# Designing a Minibinder for a Bacterial Phospholipid N-Methyltransferase

A tyrosine on a strand of this bacterial phospholipid N-methyltransferase offers a binder both an aromatic face and a polar hydroxyl. The site around it combines strands, hydrophobic loops and helices bearing positive charges.

Target sequence: MGFLLEYLKNPRFIGAVAPSGINLSRRMIRPINFKTAKVIVEYGPGTGSFTRELVIHRNPGTALLLIERNPLFCDELKKLFENQPNIHIINGDAENVSRYLDEHFLGKADCIVSGLPFNNFPAELSERIMHATRDALKDGGKFITFQYTLMKKHFFMKYFNITGCTVEMKNLPPAYVIEMTN

The starting minibinder has 91 residues and meets the site with two helices, a strand and a loop.

Starting sequence: GLDELIDRIEELARDYFRDTLAELQAVTRDYDENNPDDIFINDDGDLVFNLVQGDDAVIDRYEADLMEIYERQKRKFLRRVADAIEEEERQ

In silico complex, binder last:
Amino acid sequence: MGFLLEYLKNPRFIGAVAPSGINLSRRMIRPINFKTAKVIVEYGPGTGSFTRELVIHRNPGTALLLIERNPLFCDELKKLFENQPNIHIINGDAENVSRYLDEHFLGKADCIVSGLPFNNFPAELSERIMHATRDALKDGGKFITFQYTLMKKHFFMKYFNITGCTVEMKNLPPAYVIEMTN
Amino acid sequence: GLDELIDRIEELARDYFRDTLAELQAVTRDYDENNPDDIFINDDGDLVFNLVQGDDAVIDRYEADLMEIYERQKRKFLRRVADAIEEEERQ
């Protein structure tokens, strides 16, 4: 019993069975035109895996607005990106994205990238986030998310035009990246 | 010891990732060859799903095939991990 519990907590095991997600992160941000984007929002950055790729590829003048519910992840993100310009880290809820954009004088987003687990949300919450996302995006702005199943594809179609869907095979489980426009 | 067990499990995890990816890629090539209007490989090498106009039944079947491979390989990996732990505990 002891070996199993100690092993499951071991960082080497966690690293071995949970791939880094770098391939998923890069696939998620590929649709973004970093030459022209002025405002990018990320829902649910967690420990910042996708955020790092956004920071690497953006112009320093591009504003990043990160919306994270977990205050401990917010603290970690603030430390991780403390030397980076134009990053706004919000301990809040994605359904309030337009308020946060207004409070930071950012205007509507060119792109919104989401790591939120919509399959795990009550339908009403998912709907509120979809409406908020539509309102927060510029006309023709991009909403990009990943899912581990395509069960929600018709749900997303109710709110957005799907312009692409690919699968990242170098992620376990495989992840579907869905690109959408307003 | 604990370090040797962890090294063995890391090797098993590498095998699991390699074998799973190989199977996932093989089934994906099959779908590209046989159902190119629904699922195809683009010029960048991405597997693209035609969610708007593609056949939902083909797309759903492909998703089920991917999940079957992933779940079977995961069960194989977890069994091998359990065996390694049991062997270490006998010592």

None of these binders has been made or assayed, so all structures and binding effects are predictions. Each round applies substitutions to the parent sequence, the best design up to that point. Residues belong to the binder unless identified as the target's.

## Round 1: M67→S

The M67→S variant's predicted affinity probably stays level with that of the parent sequence. In helix 2, methionine only grazes target Y148, and serine has no lasting contact, so there seems little to lose. The substitution is not kept.

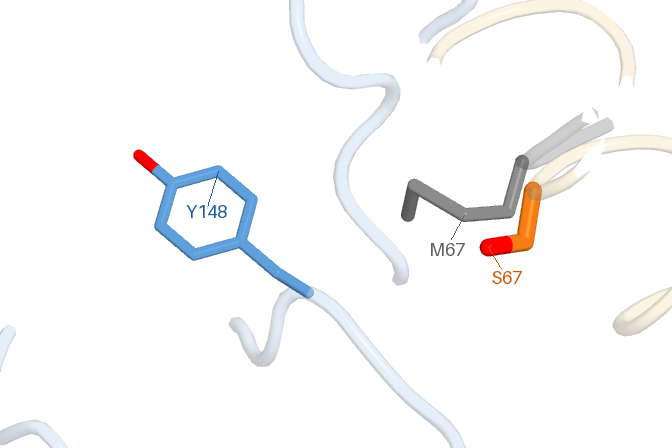
M67→S near target Y148, with the old side chain gray, the new one orange and the target's residues blue. Only one of the repeated predictions is pictured each time, with dashes for its possible hydrogen bonds; only those that persist from model to model count as bonds in the text.

## Round 2: T28→I

Taken alone, the T28→I variant may well bind as tightly as the parent sequence in the model. Threonine in helix 1 rests against target M169, which isoleucine, though more hydrophobic, only brushes. Elsewhere D46 gains contact with target T166. The parent sequence stands.

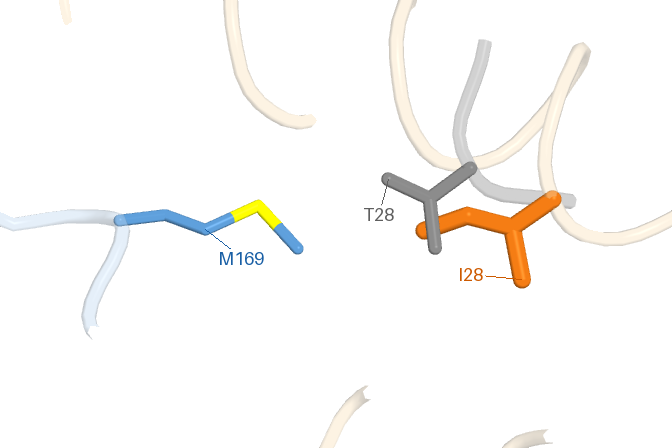
T28→I beside target M169.

## Round 3: E88→Q

On its own, E88→Q appears binding-neutral in the prediction. Glutamate, near the end of helix 2, skims target F3, while uncharged glutamine finds no stable partner. Removing the charge seems to offer nothing by itself, and E88 stays.

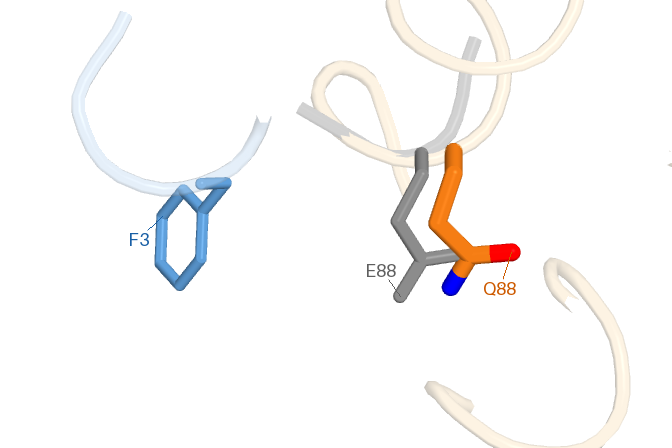
E88→Q near target F3.

## Round 4: V52→M and E63→F

With V52→M and E63→F, predicted affinity probably sinks far below that of the parent sequence. In the loop, methionine settles against target M157, where valine lightly touches target M157 and I162. In helix 2, phenylalanine retains glutamate's contacts with target L150 and Y176, but loses target T149 and a hydrogen bond to the target's L150 backbone. L51 also parts from target K153.

A rigid ring may crowd this surface, although the pairing prevents blaming either substitution alone. Both are discarded.

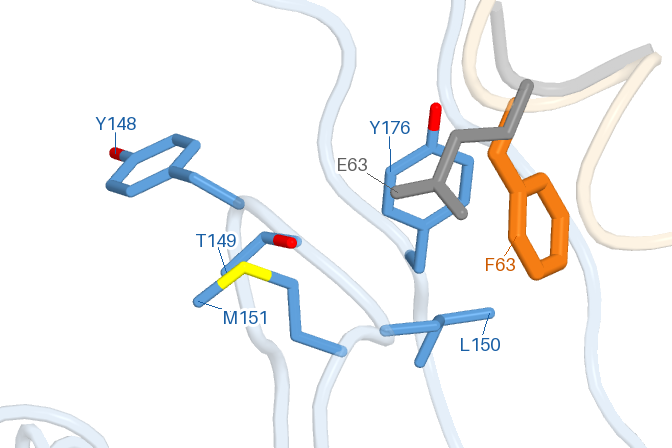
E63→F among target Y148, T149, L150, M151 and Y176.

## Round 5: F77→M and E88→L

The variant carrying F77→M and E88→L may well match the parent sequence in modelled binding. Both lie in helix 2: methionine gives up the ring's contact with target V17, and leucine loses the faint touch on target F3. L66 shifts from target Y176 to target P174. The lost contacts seem dispensable here, and neither substitution is kept.

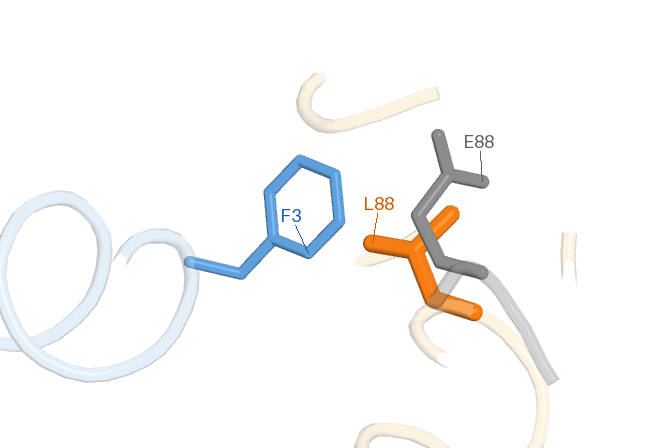
E88→L near target F3.

## Round 6: A13→I and L24→Y

Together, A13→I and L24→Y appear neutral for predicted binding. Both enlarge helix 1 side chains. Isoleucine extends from target A16 to target F13 and V17, while tyrosine reaches target P174 as well as M169. L5 gains target F3, but F17 loses target P19 and L66 loses target Y176. Gains and losses may cancel, and the parent sequence stands.

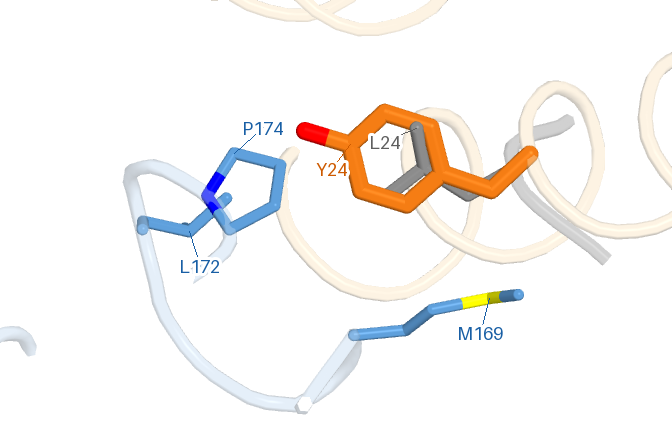
L24→Y beside target M169, L172 and P174.

## Round 7: I9→V and L47→F

With I9→V and L47→F, predicted affinity probably rises above that of the parent sequence. Valine in helix 1 preserves the contact with target F13. On the strand, phenylalanine keeps leucine's backbone hydrogen bond and side-chain contact with target V167, and also reaches target M169. D46 gains target T166.

The benefit could come from either position, since neither substitution is tried alone. Both enter the parent sequence.

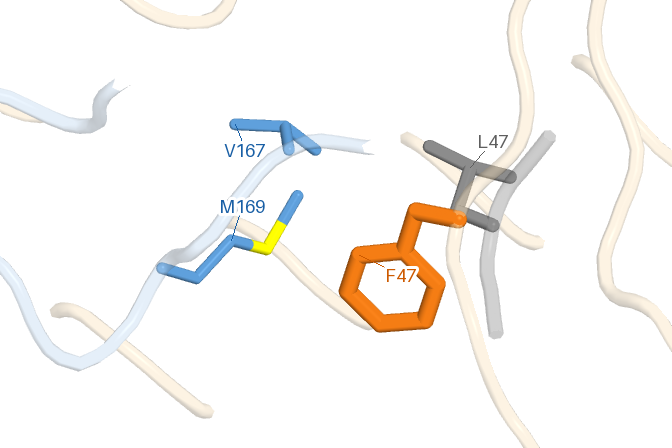
L47→F beside target V167 and M169.

## Round 8: E10→L and E88→D

The variant carrying E10→L and E88→D may well bind as tightly as the parent sequence, by prediction. Leucine removes a helix 1 salt bridge to target R12, and the shorter aspartate loses glancing contacts with target F3 and Y7. Surface salt bridges often contribute little because water competes for the charges, which may apply here. Neither substitution is kept.

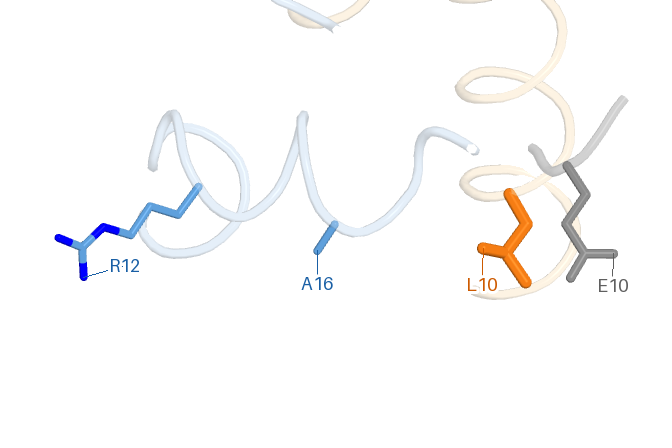
E10→L near target R12 and A16.

## Round 9: L21→F

Taken on its own, L21→F appears to leave computed binding unchanged. Leucine in helix 1 lies against target M169 and K170, whereas phenylalanine meets only the methionine. The larger side chain finds no new partner, and L21 stays.

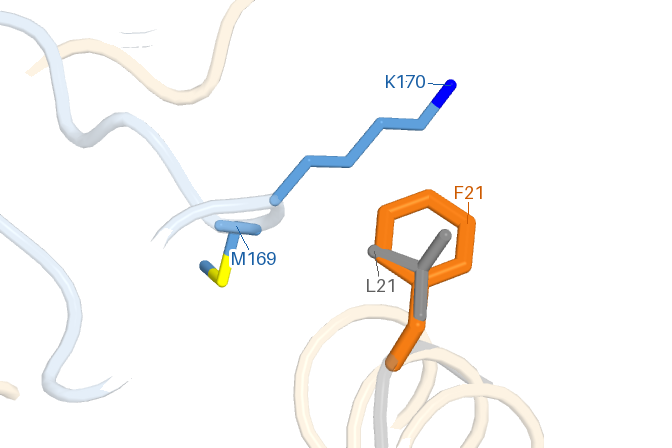
L21→F beside target M169 and K170.

## Round 10: V48→I

The V48→I variant's modelled affinity probably remains level with that of the parent sequence. Both residues are β-branched, which suits a strand, and both only skim target C165 and T166. D3 loses a salt bridge to target R12, and D46 leaves target T166, without evident cost. V48 stays.

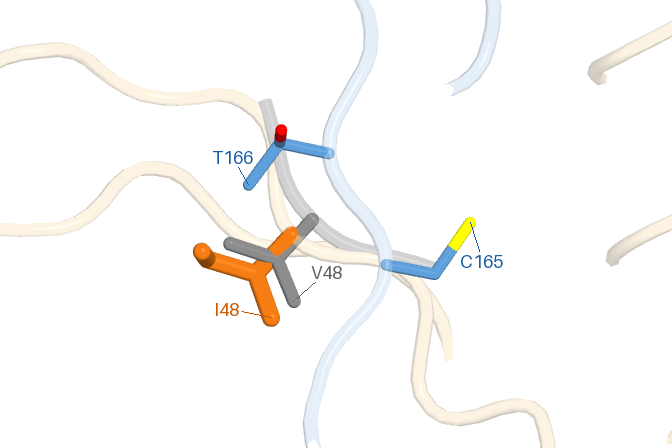
V48→I beside target C165 and T166.

## Round 11: D56→N

Taken alone, the D56→N variant may well equal the parent sequence in predicted binding. Aspartate in helix 2 forms a salt bridge with target K153 and a hydrogen bond with target H154, while asparagine merely brushes both. D60 also pairs with that lysine and may cushion the loss. D56 stays.

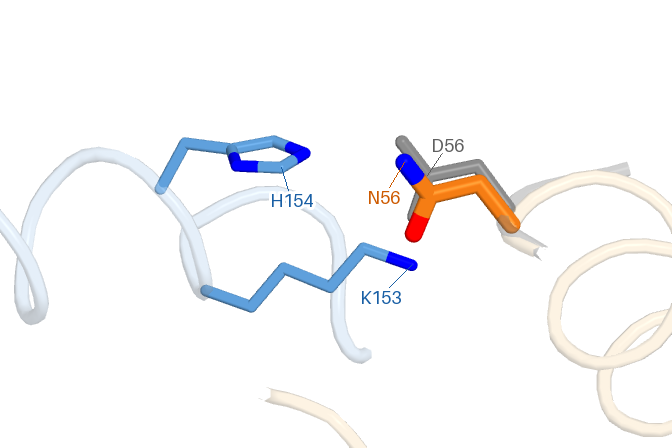
D56→N near target K153 and H154.

## Round 12: E63→R

On its own, E63→R appears to disfavor binding in the model. Arginine retains contact with target Y176 but loses glutamate's packing against target L150 and the hydrogen bond to its backbone. The salt bridge from D60 to target K153 also disappears.

T20 gains target L172, and L51 gains a backbone hydrogen bond to target K153, but these apparently do not compensate. A long, positive side chain may fit poorly near that lysine. E63 stays.

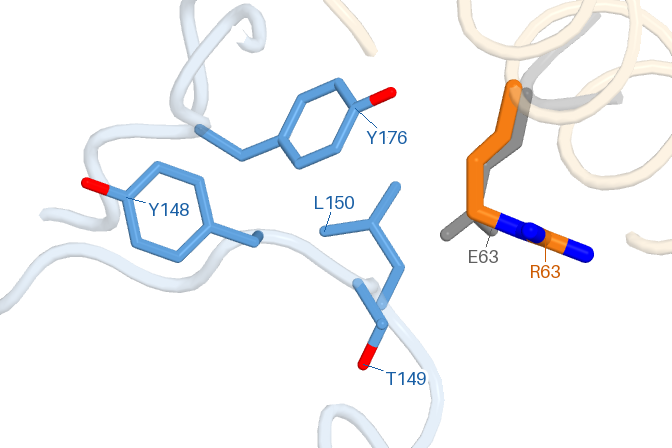
E63→R among target Y148, T149, L150 and Y176.

## Round 13: E88→A

The E88→A variant's predicted affinity probably climbs above that of the parent sequence. Glutamate grazes target F3 and Y7. Alanine has no persistent contact, but I85, one helical turn away, now meets target L4.

Variants with glutamine, leucine or aspartate here show no gain, so neither neutrality nor shortening seems sufficient. Alanine's combination of very small size and strong helix preference may help seat the end of helix 2. A88 is carried forward.

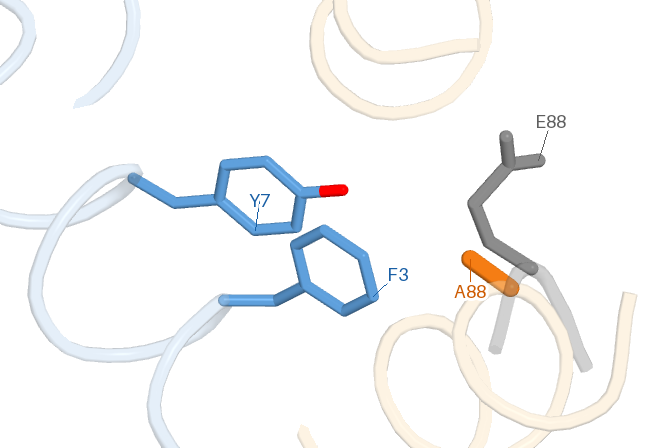
E88→A near target F3 and Y7.

## Round 14: F47→A

Taken alone, the F47→A variant may well bind more tightly than the parent sequence, by prediction. Alanine gives up the ring's packing against target V167 and M169 but preserves the backbone hydrogen bond to the valine. L66 moves from target M169 to target V167, A88 meets target F3, and V81 loses target F13.

Backbone pairing may be this position's main job, with a small side chain leaving neighbors room to settle. The result also cautions against crediting the ring for round 7. A47 is carried forward.

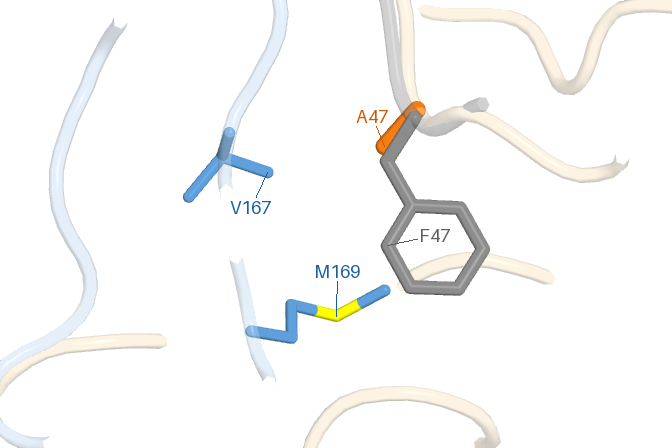
F47→A beside target V167 and M169.

## Round 15: A13→R and M67→A

Together, A13→R and M67→A appear binding-neutral in the model. Arginine keeps the contact with target A16 and adds a hydrogen bond to its backbone, while E10 loses its salt bridge to target R12, perhaps an even trade. Alanine at 67 drops the marginal contact with target Y148. Neither substitution is kept.

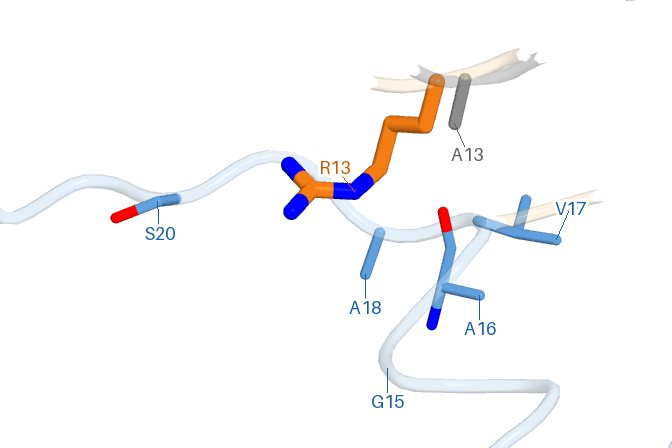
A13→R near target G15, A16, V17, A18 and S20.

## Round 16: A47→V and L51→I

With A47→V and L51→I, computed affinity probably stays level with that of the parent sequence. Valine keeps the backbone hydrogen bond and restores side-chain contact with target V167. In the loop, isoleucine retains target K153, I162 and C165 and adds target M157. However, L66 loses target V167 and Y176, suggesting that positions 47 and 66 may compete for space. The parent sequence stands.

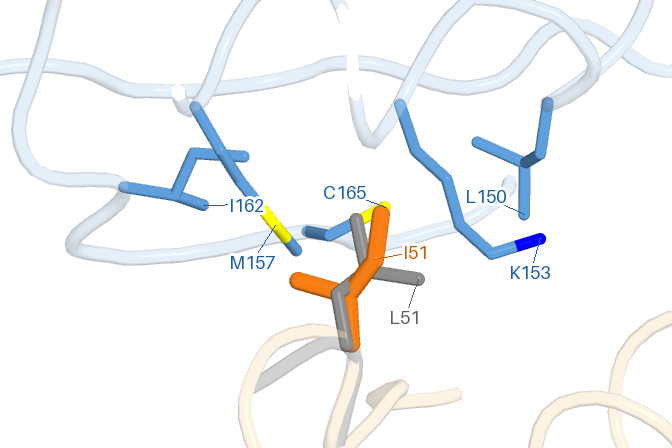
L51→I among target L150, K153, M157, I162 and C165.

## Round 17: I59→W

Taken alone, the I59→W variant may well bind as tightly as the parent sequence in the prediction. Isoleucine in helix 2 brushes target L150 and K153, whereas tryptophan lies against the lysine. Q25, A47 and L51 gain target M169, V167 and T163, respectively, but F49 loses target T166 and L51 loses target K153 and C165. The large ring seems only to redistribute packing, and I59 stays.

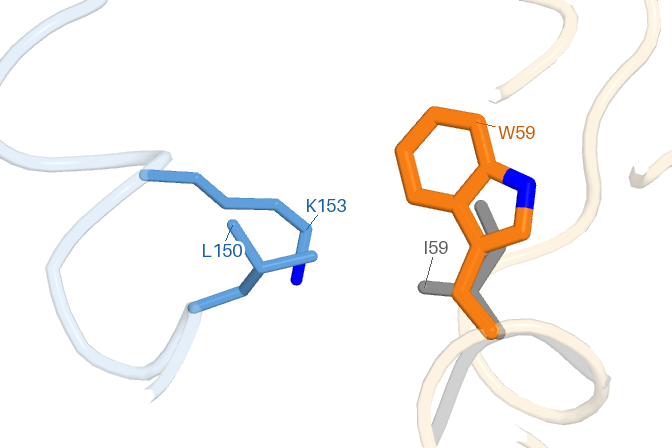
I59→W beside target L150 and K153.

## Round 18: E63→L

On its own, E63→L appears neutral for predicted binding. Leucine retains target L150 and Y176 but loses target T149 and the hydrogen bond to the target backbone. T28 gains target M169, A47 gains target V167, V52 replaces L51 against target I162, and L66 leaves target Y176.

The hydrogen bond thus seems dispensable, making bulk or positive charge a likelier explanation for rounds 4 and 12. E63 stays.

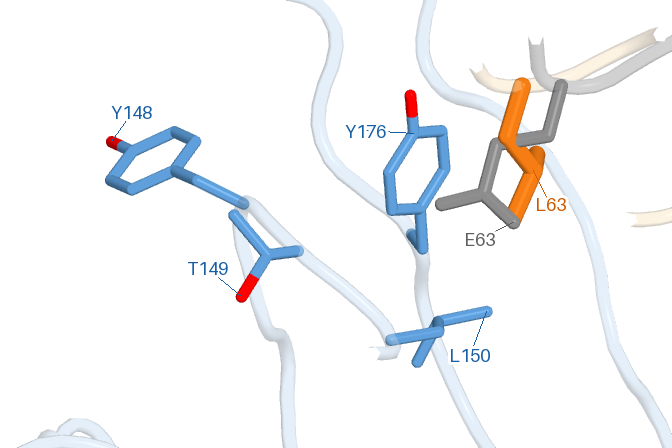
E63→L among target Y148, T149, L150 and Y176.

## The resulting design

The best design is the round 14 variant, which carries I9→V, L47→A and E88→A relative to the start. It is predicted to bind far better than the starting design, and its interface is modelled with confidence.

Final sequence: GLDELIDRVEELARDYFRDTLAELQAVTRDYDENNPDDIFINDDGDAVFNLVQGDDAVIDRYEADLMEIYERQKRKFLRRVADAIEEAERQ

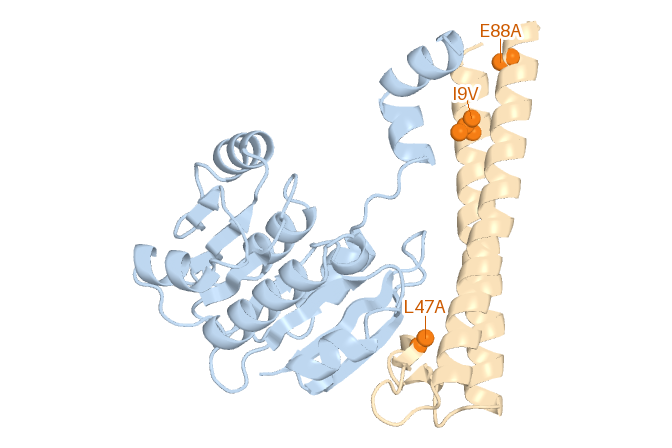
The final complex, with the target pale blue, the binder pale orange and side chains that differ from the start as orange spheres.

## What this target wants from a binder

The predictions favor a strand paired with the target's own, through backbone hydrogen bonds from positions 47 and 49 to target V167 and C165. Aromatic F49 spans target L150, C165 to V167 and Y176, although no round tests its replacement. Hydrophobic residues surround this pairing: L51 meets target I162, L21 and L24 cover target M169, L66 meets target V167 and Y176, and Y16, F17 and Y70 gather around target L172.

Acidic D7, E10, D46, D56 and D60 face the target's R12, R27, R30 and K153, though the salt bridges from E10 and D56 each seem expendable.

The predictions prefer alanine to phenylalanine at 47, favor alanine at 88, and accommodate valine at 9. At 63 they accept glutamate or leucine, and they argue against arginine, or phenylalanine combined with V52→M. They give no reason to enlarge side chains merely to add contacts, favoring instead an intact backbone pairing with room for the surrounding hydrophobic residues to pack.